Target, a HAD-like domain-containing protein from an uncultured Caudovirales phage: MKLSFDFDGTLSRIDVQEYAKSLVESGHEVWIITSRYSAEAGMEKGWPWIEQQNLAVFSVAEECGILTERIIFTNGEAKINWIKSQGFAFHLDDDVDELMKISEGQDPCRPVNVDHFEWKKTCNVR

Starting binder, a 90-residue minibinder: MSEPHRRYLEVLEELLEKIETRPASELLEVLDRYEEKNPPDGVIKKIRRKVRALIVLERAARRSPEGRAAFEAARAALRRLIEDARREAA

Modelled complex:
């Protein structure tokens, strides 16, 4: 399966990292889609500190086995713009507004709120 | 450590000091002061959205046990987000 995870409030959590790592080890295609700015976009806006702050994203990706080319920085754009028609089965996020946009986007991707008590049961992934 | 990085850590610390003892509107004021000197990034934007949600839930908490439970869960999730961000930036 192809899955995407938010970073802040989602993969920033150890329990979510453990789940993502298990999916990668099981042969699933795992992506990070974050509203953070890329280092390049940050530099264009005069925010040179963005690169240093983003090191956490790359460090967690490496720990989980998520390939660098599977990290998307949306630069504040809605995640549905990157999810739509891309074959994602699930998107895991803690941001209700983003999850609602995905639900309303008429795409087969199923939004999963990681702040729900039994969020892993919603992700019926083998 | 650079000055913007130090200001980022300081705003996270101030939010953590206030989140359980102050009205959620004061957290918004903390963010406003930070953003006067520092354009928001993805983490700060997410924190602001969650603070706005928390302000709404503070009202619901006064009206019902269900509203109180929703408020407490939202506050705990926001605290966790801020703590994780601070740990990663330290």
């Amino acid at each position: 399966m192809k899955l995407s995870f938010d970073f802040d409030g989602t993969l920033s959590r150890i329990d979510v990292q453990e789940y993502a790592k298990s999916l990668v080890e099981s042969g699933h295609e795992v992506w990070i889609i974050t509203s953070r700015y890329s280092a390049e976009a940050g530099m264009e806006k005069g925010w040179p500190w963005i690169e240093q702050q983003n090191l956490a994203v790359f460090s967690v990706a490496e720990e989980c086995g998520i390939l660098t080319e599977r990290i998307i920085f949306t630069n504040g754009e809605a995640k549905i713009n990157w999810i739509k028609s891309q074959g994602f089965a699930f998107h895991l996020d803690d941001d209700v507004d983003e999850l609602m946009k995905i639900s309303e986007g008429q795409d087969p991707c199923r939004p999963v709120n990681v702040d729900h008590f039994e969020w892993k049961k919603t992700c019926n992934v083998r | 450590m650079s000055e913007p990085h130090r200001r980022y850590l300081e705003v996270l610390e101030e939010l953590l000091e206030k989140i359980e003892t102050r009205p959620a509107s004061e957290l918004l004021e903390v963010l406003d002061r930070y953003e006067e000197k520092n354009p928001p990034d993805g983490v700060i934007k997410k924190i602001r959205r969650k603070v706005r949600a928390l302000i709404v839930l503070e009202r619901a908490a006064r009206r019902s046990p269900e509203g109180r439970a929703a408020f407490e869960a939202a506050r705990a999730a926001l605290r966790r987000l801020i703590e994780d961000a601070r740990r990663e930036a330290a």

The site on the target includes an acidic region (Asp6, Asp8, Asp93, Asp94, Asp95, Asp97 and Asp115) and a stretch from Ser35 to Ala56 that mixes aromatic, aliphatic and polar side chains. All structures and binding effects here are computed, and none has been tested experimentally.

Every substitution is in the binder. Each mutant is compared with the baseline, the best design so far, which stays in place unless improved upon.

## Mutant 1: K45R

K45R is predicted to be harmless but no improvement. Lys45, in the binder's helix 3, hydrogen-bonds to target Tyr37, whereas arginine only grazes target Gly76. That hydrogen bond appears dispensable.

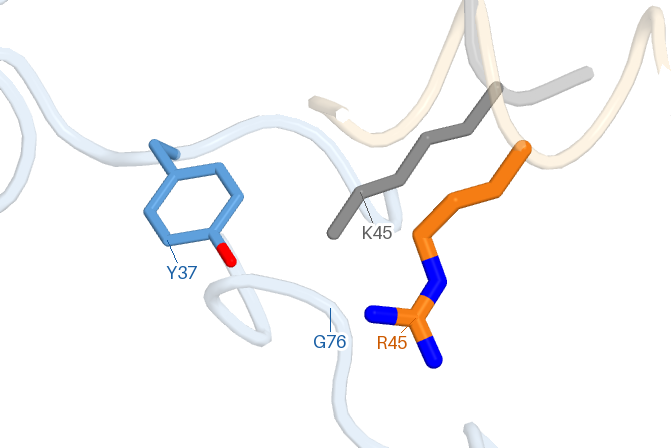
K45R near target Tyr37 and Gly76, with the old side chain gray, the new one orange and target residues blue. In every panel, a dashed line is a polar contact in that particular model; a bond that most other predictions lack is treated as absent in the text.

## Mutant 2: D41L/L81R

D41L/L81R is predicted to bind more weakly. In the baseline, the binder's loop residue Asp41 rests against target Ile50, and its Leu81, in helix 4, against target Asp8. The mutant cannot be placed reliably, so neither substitution can be singled out.

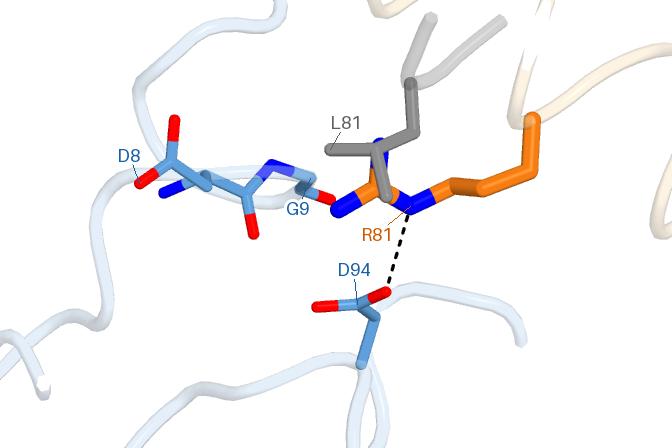
L81R with target Asp8, Gly9 and Asp94.

## Mutant 3: K46Q

K46Q is expected to reduce affinity. Binder Lys46, in helix 3, forms salt bridges with target Asp6, Asp93 and Asp94 and hydrogen-bonds to the backbone of target Asp8. With glutamine, no dependable binding mode emerges, plausibly because a neutral amide cannot offset the clustered negative charge.

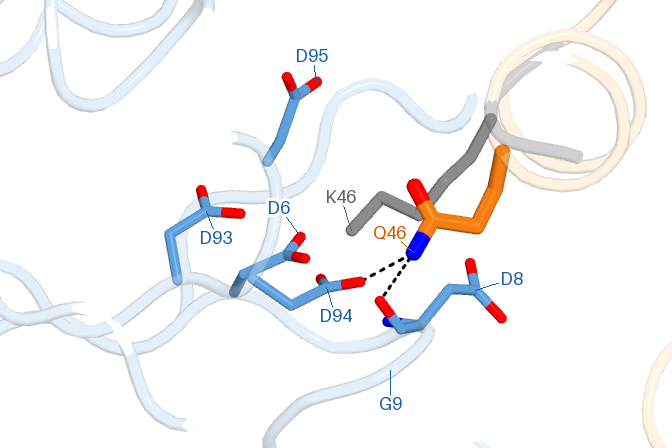
K46Q among target Asp6, Asp8, Gly9 and Asp93 to Asp95.

## Mutant 4: A77R/E88Q

A77R/E88Q is predicted to bind much more tightly and becomes the baseline. Both positions lie in the binder's helix 4. Ala77 hardly reaches target Asp115, but arginine is long enough to form a salt bridge with it. Binder Glu88 lies against target Phe7 and Ala56, close to the like charge of target Asp8, while neutral glutamine hydrogen-bonds to the backbone of target Ser12.

Elsewhere, binder Ser2 and His5 pick up target Gln52, and binder Lys46 loses its bridge to target Asp93. Both substitutions make the binder more positive, which may suit this acidic surface, but their contributions are not separated.

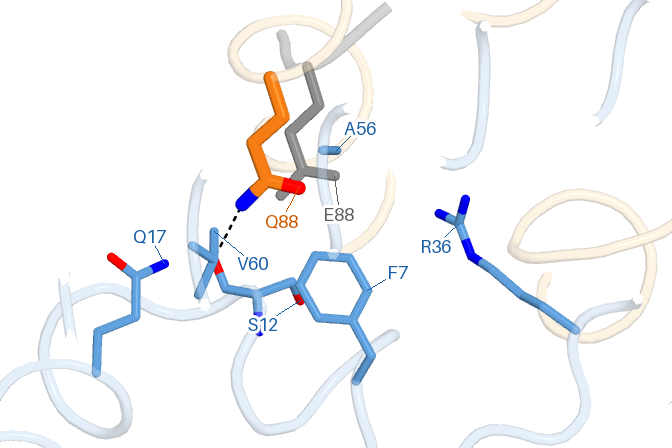
E88Q with target Phe7, Ser12, Gln17, Arg36, Ala56 and Val60.

## Mutant 5: N38H

N38H is expected to help, and it joins the baseline. Asn38, in a binder loop, makes only glancing contact with target Trp49, whereas histidine lies against it. The imidazole ring probably offers the tryptophan a better packing surface than the small amide does.

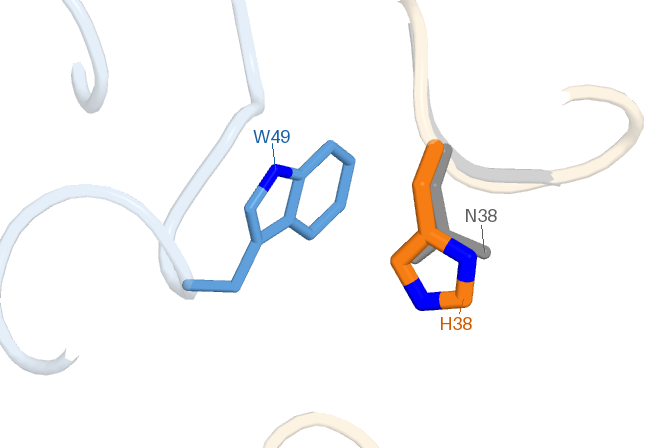
N38H beside target Trp49.

## Mutant 6: Y8D/K50R

Y8D/K50R is far less likely to bind, by the model. In the binder's helix 1, Tyr8 packs against target Gln53, and aspartate hydrogen-bonds to it instead. In helix 3, arginine keeps the salt bridge from binder Lys50 to target Asp94 and adds one to target Asp115. Binder Tyr34, however, loses its hydrogen bond to target Gln53.

Removing the aromatic ring may be costly, but the contacts do not explain so large a drop. Added polar contacts need not make a better design.

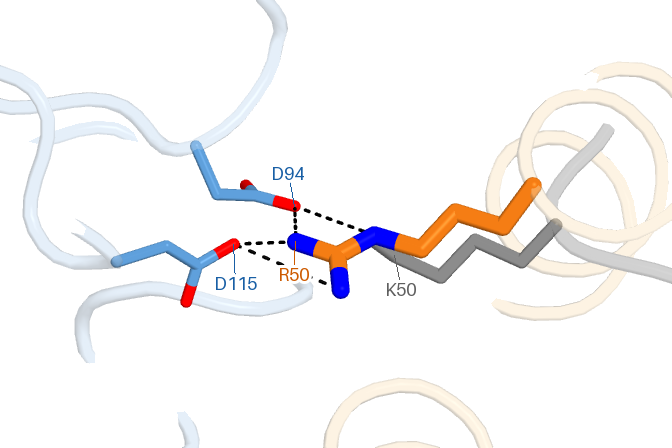
K50R with target Asp94 and Asp115.

## Mutant 7: P4A/H38N

P4A/H38N is expected to hurt. Proline and alanine at binder position 4, in helix 1, both just brush target Trp49, and the restored Asn38 packs against that tryptophan as histidine does. The contacts offer no explanation, although the result agrees with mutant 5's preference for histidine.

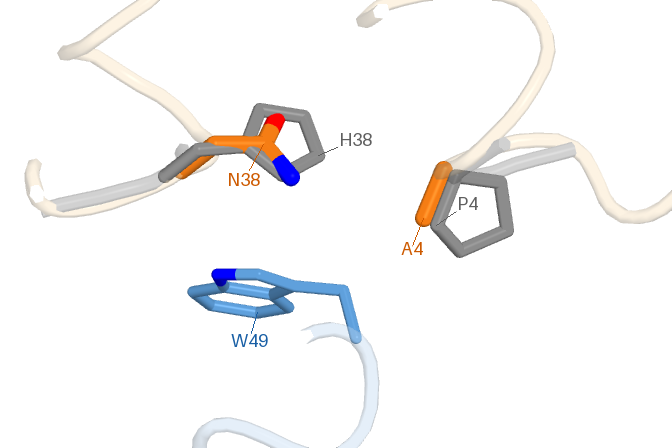
H38N and P4A near target Trp49.

## Mutant 8: K46R

K46R is predicted to be very harmful. Binder Lys46 bridges to target Asp6 and Asp94 and bonds to the backbone of target Asp8, but the arginine mutant finds no convincing position on the target. Positive charge alone thus seems insufficient. The broad guanidinium group may not fit where lysine's compact ammonium group does.

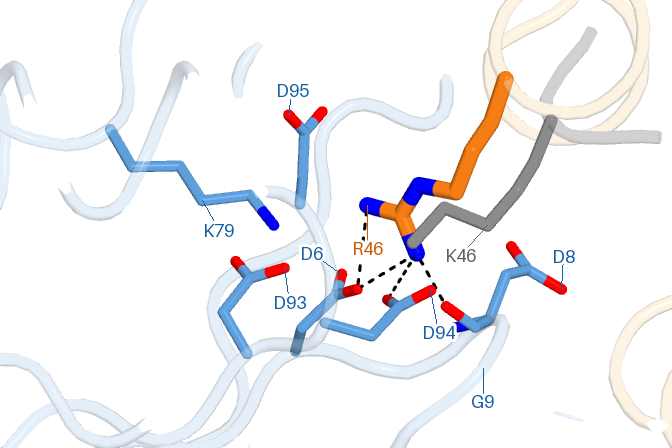
K46R among target Asp6, Asp8, Gly9, Lys79 and Asp93 to Asp95.

## Mutant 9: D41L

D41L, now on its own, is predicted to weaken binding. Binder Asp41 contacts target Arg36, Tyr37 and Ile50 and hydrogen-bonds to the Tyr37 backbone. Leucine packs against target Tyr37, Trp47 and Ile50 but cannot make that bond, and binder His38 loses contact with target Trp49. Despite its hydrophobic neighbors, this loop position seems to need a hydrogen-bond acceptor.

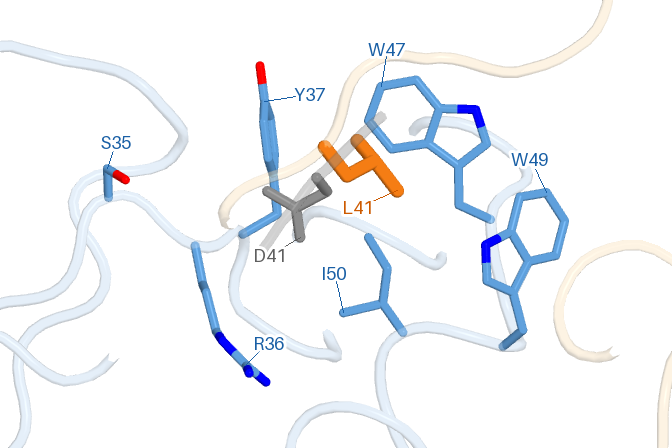
D41L with target Ser35, Arg36, Tyr37, Trp47, Trp49 and Ile50.

## Mutant 10: Y8F/L81K

Y8F/L81K is expected to reduce affinity sharply. In the baseline, binder Tyr8 lies against target Gln53, while binder Leu81 only skims target Asp8, Gly9 and Ser12. The mutant's placement is too uncertain to read contacts from. The missing tyrosine hydroxyl, the charge replacing a hydrophobic side chain, or both could be responsible.

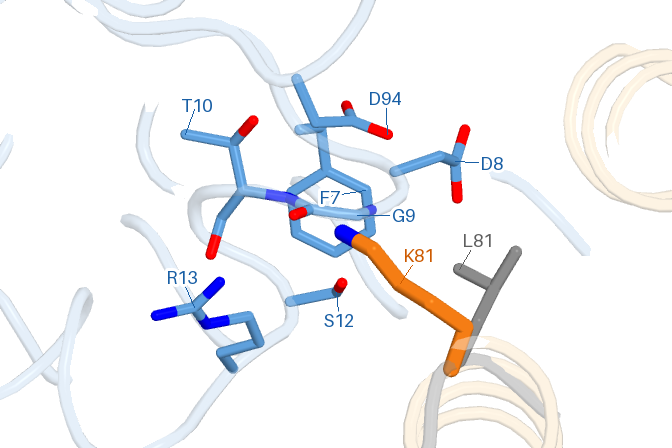
L81K laid onto the earlier design's pose, with target Phe7 to Thr10, Ser12, Arg13 and Asp94.

## Mutant 11: P39E

P39E is predicted to bind more tightly and is carried forward as the baseline. Pro39, in a binder loop, packs against target Trp47 and Trp49. Glutamate keeps the Trp47 contact and reaches target Lys45 to form a salt bridge.

The binder also shifts on the target. Its His5 and Tyr8 now meet target Trp49, and Tyr8 hydrogen-bonds to target Gln53, while binder His38 leaves Trp49 and binder Tyr34 loses its bond to Gln53. The gain may reflect both the charge pair and the new seating.

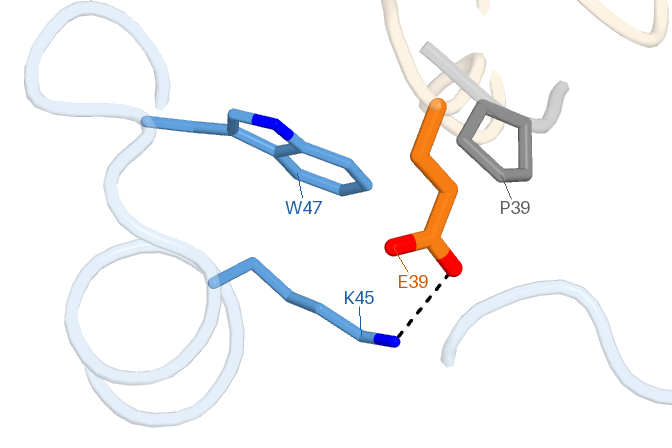
P39E with target Lys45 and Trp47, the old binder laid onto the new pose.

## Mutant 12: R49E

R49E leaves predicted affinity about the same. Binder Arg49, in helix 3, bridges to target Asp95 and contacts target Asp97. Glutamate gives up the bridge and puts a like charge near Asp97, while binder Lys46 regains target Asp93. That may compensate, or the original bridge may contribute little.

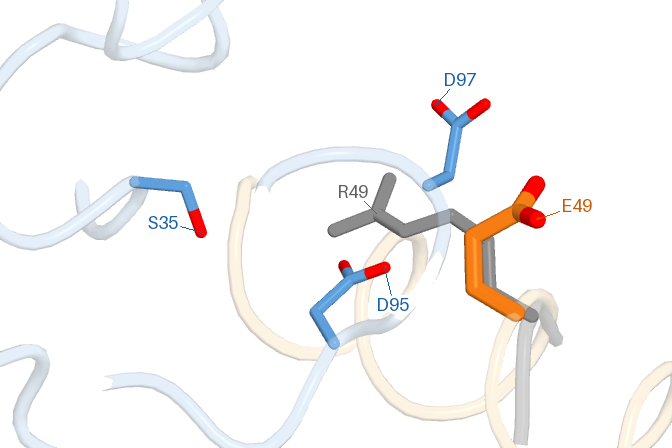
R49E with target Ser35, Asp95 and Asp97.

## Mutant 13: V43E/L81K

V43E/L81K is expected to hurt badly. Binder Val43, in helix 3, packs against target Arg36, and binder Leu81 lightly touches target Asp8. The mutant yields no trustworthy complex. Leu81 is also replaced by a basic residue in mutants 2 and 10, which casts suspicion on that change, but it is never tested alone.

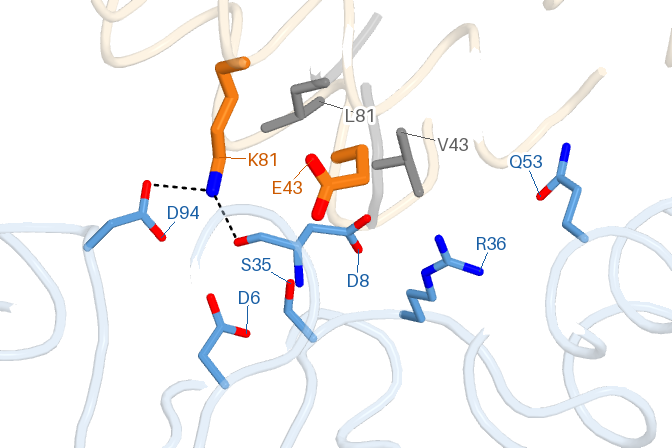
V43E and L81K with target Asp6, Asp8, Ser35, Arg36, Gln53 and Asp94.

## Mutant 14: E39D

E39D is predicted to bind far more weakly. Binder Glu39 pairs with target Lys45 and lies against target Trp47, whereas aspartate holds no lasting contact. Binder Asp41 and Ala89 also lose target Trp49, and binder Gln88 loses its backbone bond to target Gln53. Aspartate, one methylene shorter, probably falls short of the lysine and may unsettle the surrounding interface.

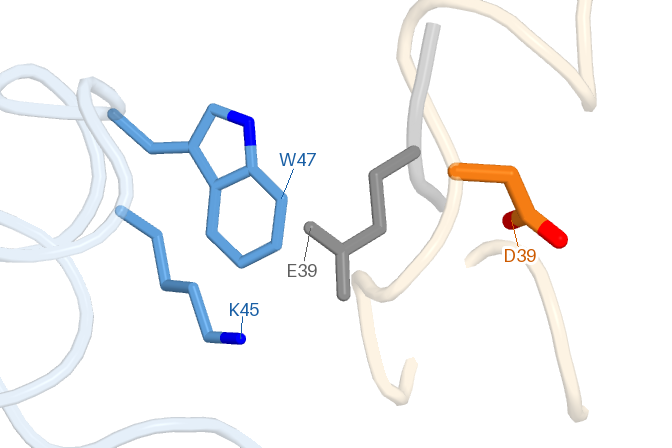
E39D with target Lys45 and Trp47.

## Mutant 15: E39A/K46V

E39A/K46V is less likely to bind, by the model. Binder Ala39 loses the bridge to target Lys45 and scarcely meets target Trp47. Binder Val46 still packs against target Asp8 but lacks lysine's salt bridges and hydrogen bond. Either loss could matter. The penalty is smaller than for E39D, so the missing Lys45 bridge probably does not fully explain that mutant.

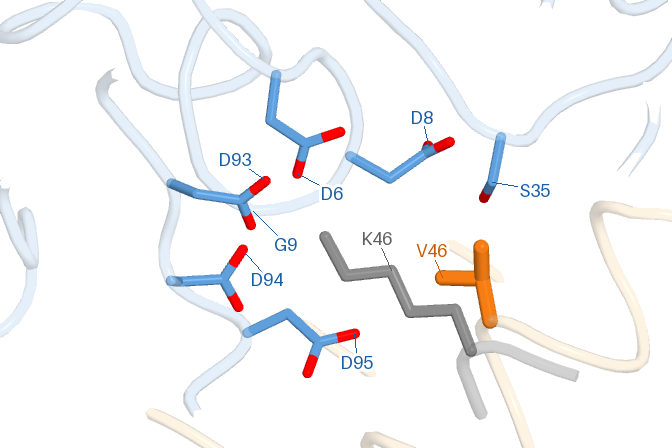
K46V among target Asp6, Asp8, Gly9, Ser35 and Asp93 to Asp95.

## Mutant 16: Y8P/D41T

Y8P/D41T is expected to lower affinity greatly. Proline at binder position 8 still contacts target Trp49 but loses tyrosine's hydrogen bond to target Gln53, and it may distort helix 1. Threonine at binder position 41 packs against target Trp47 and Trp49 without aspartate's hydrogen bond to the latter. Both substitutions remove polar contacts, and the cost cannot be divided between them.

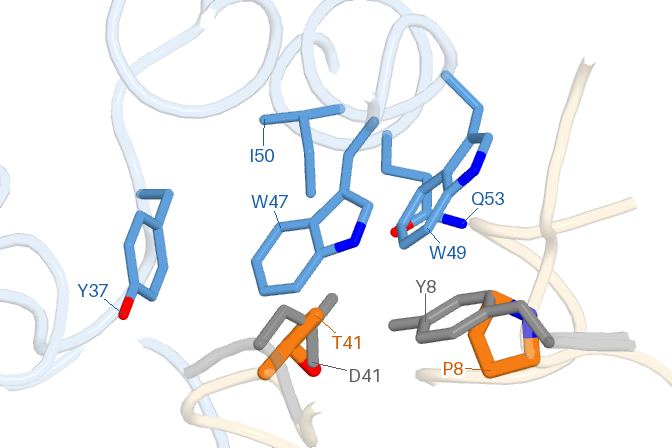
D41T and Y8P with target Tyr37, Trp47, Trp49, Ile50 and Gln53.

## Mutant 17: K45L

K45L is predicted to be neutral. Binder Lys45 by now only brushes target Tyr37, and leucine makes no persistent contact. Together with K45R, this suggests that the position contributes little.

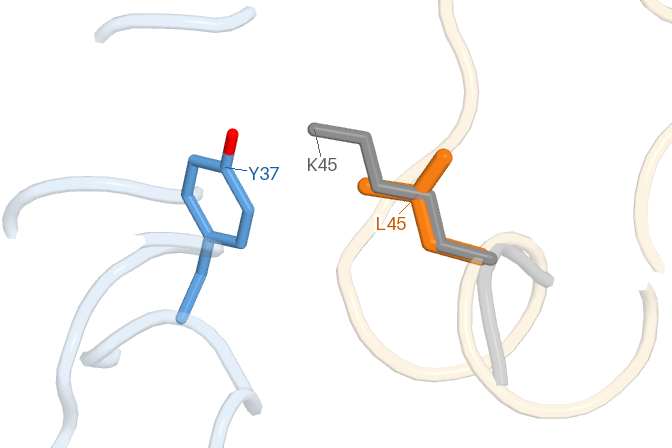
K45L near target Tyr37.

## Mutant 18: Q88E

Q88E is expected neither to help nor to hurt. Binder Gln88 hydrogen-bonds to target Arg36. Glutamate turns this into a salt bridge but sits near the like charge of target Asp8, and the two effects may cancel. Both residues pack against target Gln53 and Ala56 and share a backbone hydrogen bond with Gln53. This reversal hints that A77R matters more in mutant 4, although the binder has shifted since then.

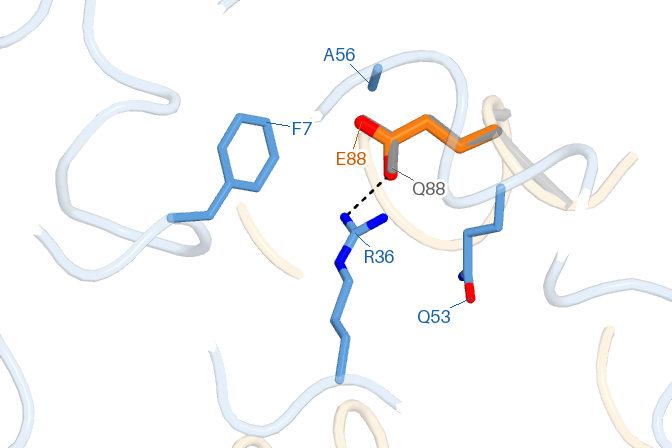
Q88E with target Phe7, Arg36, Gln53 and Ala56.

## Mutant 19: A90N

A90N makes no appreciable difference to predicted binding. The binder's terminal Ala90 hydrogen-bonds through its backbone to target Gln52, which asparagine only grazes. A contact at a chain end, which is often mobile, may be worth little.

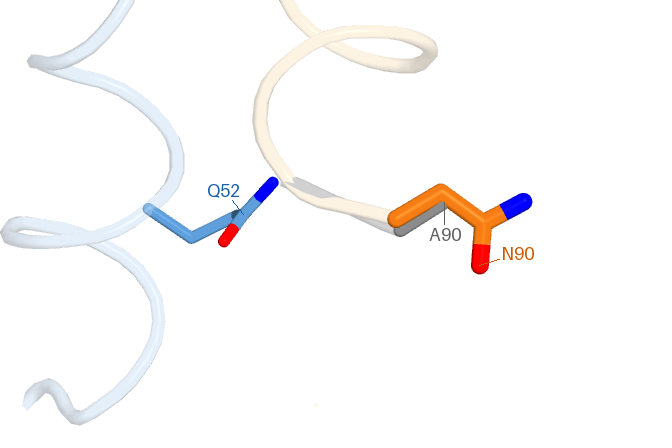
A90N beside target Gln52.

## The resulting design

The best design is mutant 11, which carries N38H/P39E/A77R/E88Q. It is predicted to bind much more tightly than the starting binder, and its interface is modeled with confidence.

Final binder: MSEPHRRYLEVLEELLEKIETRPASELLEVLDRYEEKHEPDGVIKKIRRKVRALIVLERAARRSPEGRAAFEAARARLRRLIEDARRQAA

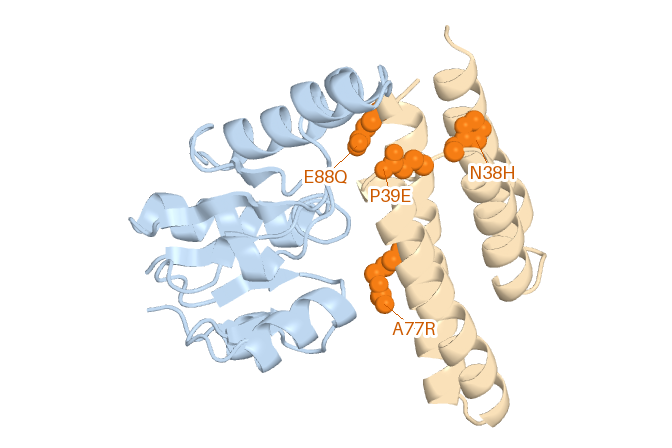
The whole final complex, with the target pale blue, the binder pale orange and side chains that differ from the start as orange spheres.

## What the target wants from a binder

In the target's acidic region, the predictions favor well-placed positive charges. The clearest is binder Lys46, which engages target Asp6, Asp8 and Asp94 and for which neither glutamine nor arginine can stand in. Binder Lys50 bridges to target Asp94 and Asp115, and binder Arg77 also reaches Asp115, though neither is tested alone.

Around target Trp47 and Trp49, the predictions favor polar side chains that also pack. Binder position 39 prefers glutamate, long enough to reach target Lys45, and position 41 prefers aspartate, which hydrogen-bonds to target Trp49. Binder Tyr8 supplies both a ring against that tryptophan and a hydrogen bond to target Gln53, and every mutant replacing it fares much worse, always alongside another substitution. Binder His38 is favored when introduced, although it loses its packing contact in the final pose.

The end of the binder's helix 4 lies against target Trp49, Gln53 and Ala56, relying partly on backbone hydrogen bonds. Binder positions 45, 49, 88 and 90 tolerate the single substitutions tried in the later baseline. The predictions argue against replacing binder Lys46, shortening Glu39 or putting leucine at position 41 and, less certainly, against altering Tyr8 or placing a basic residue at position 81.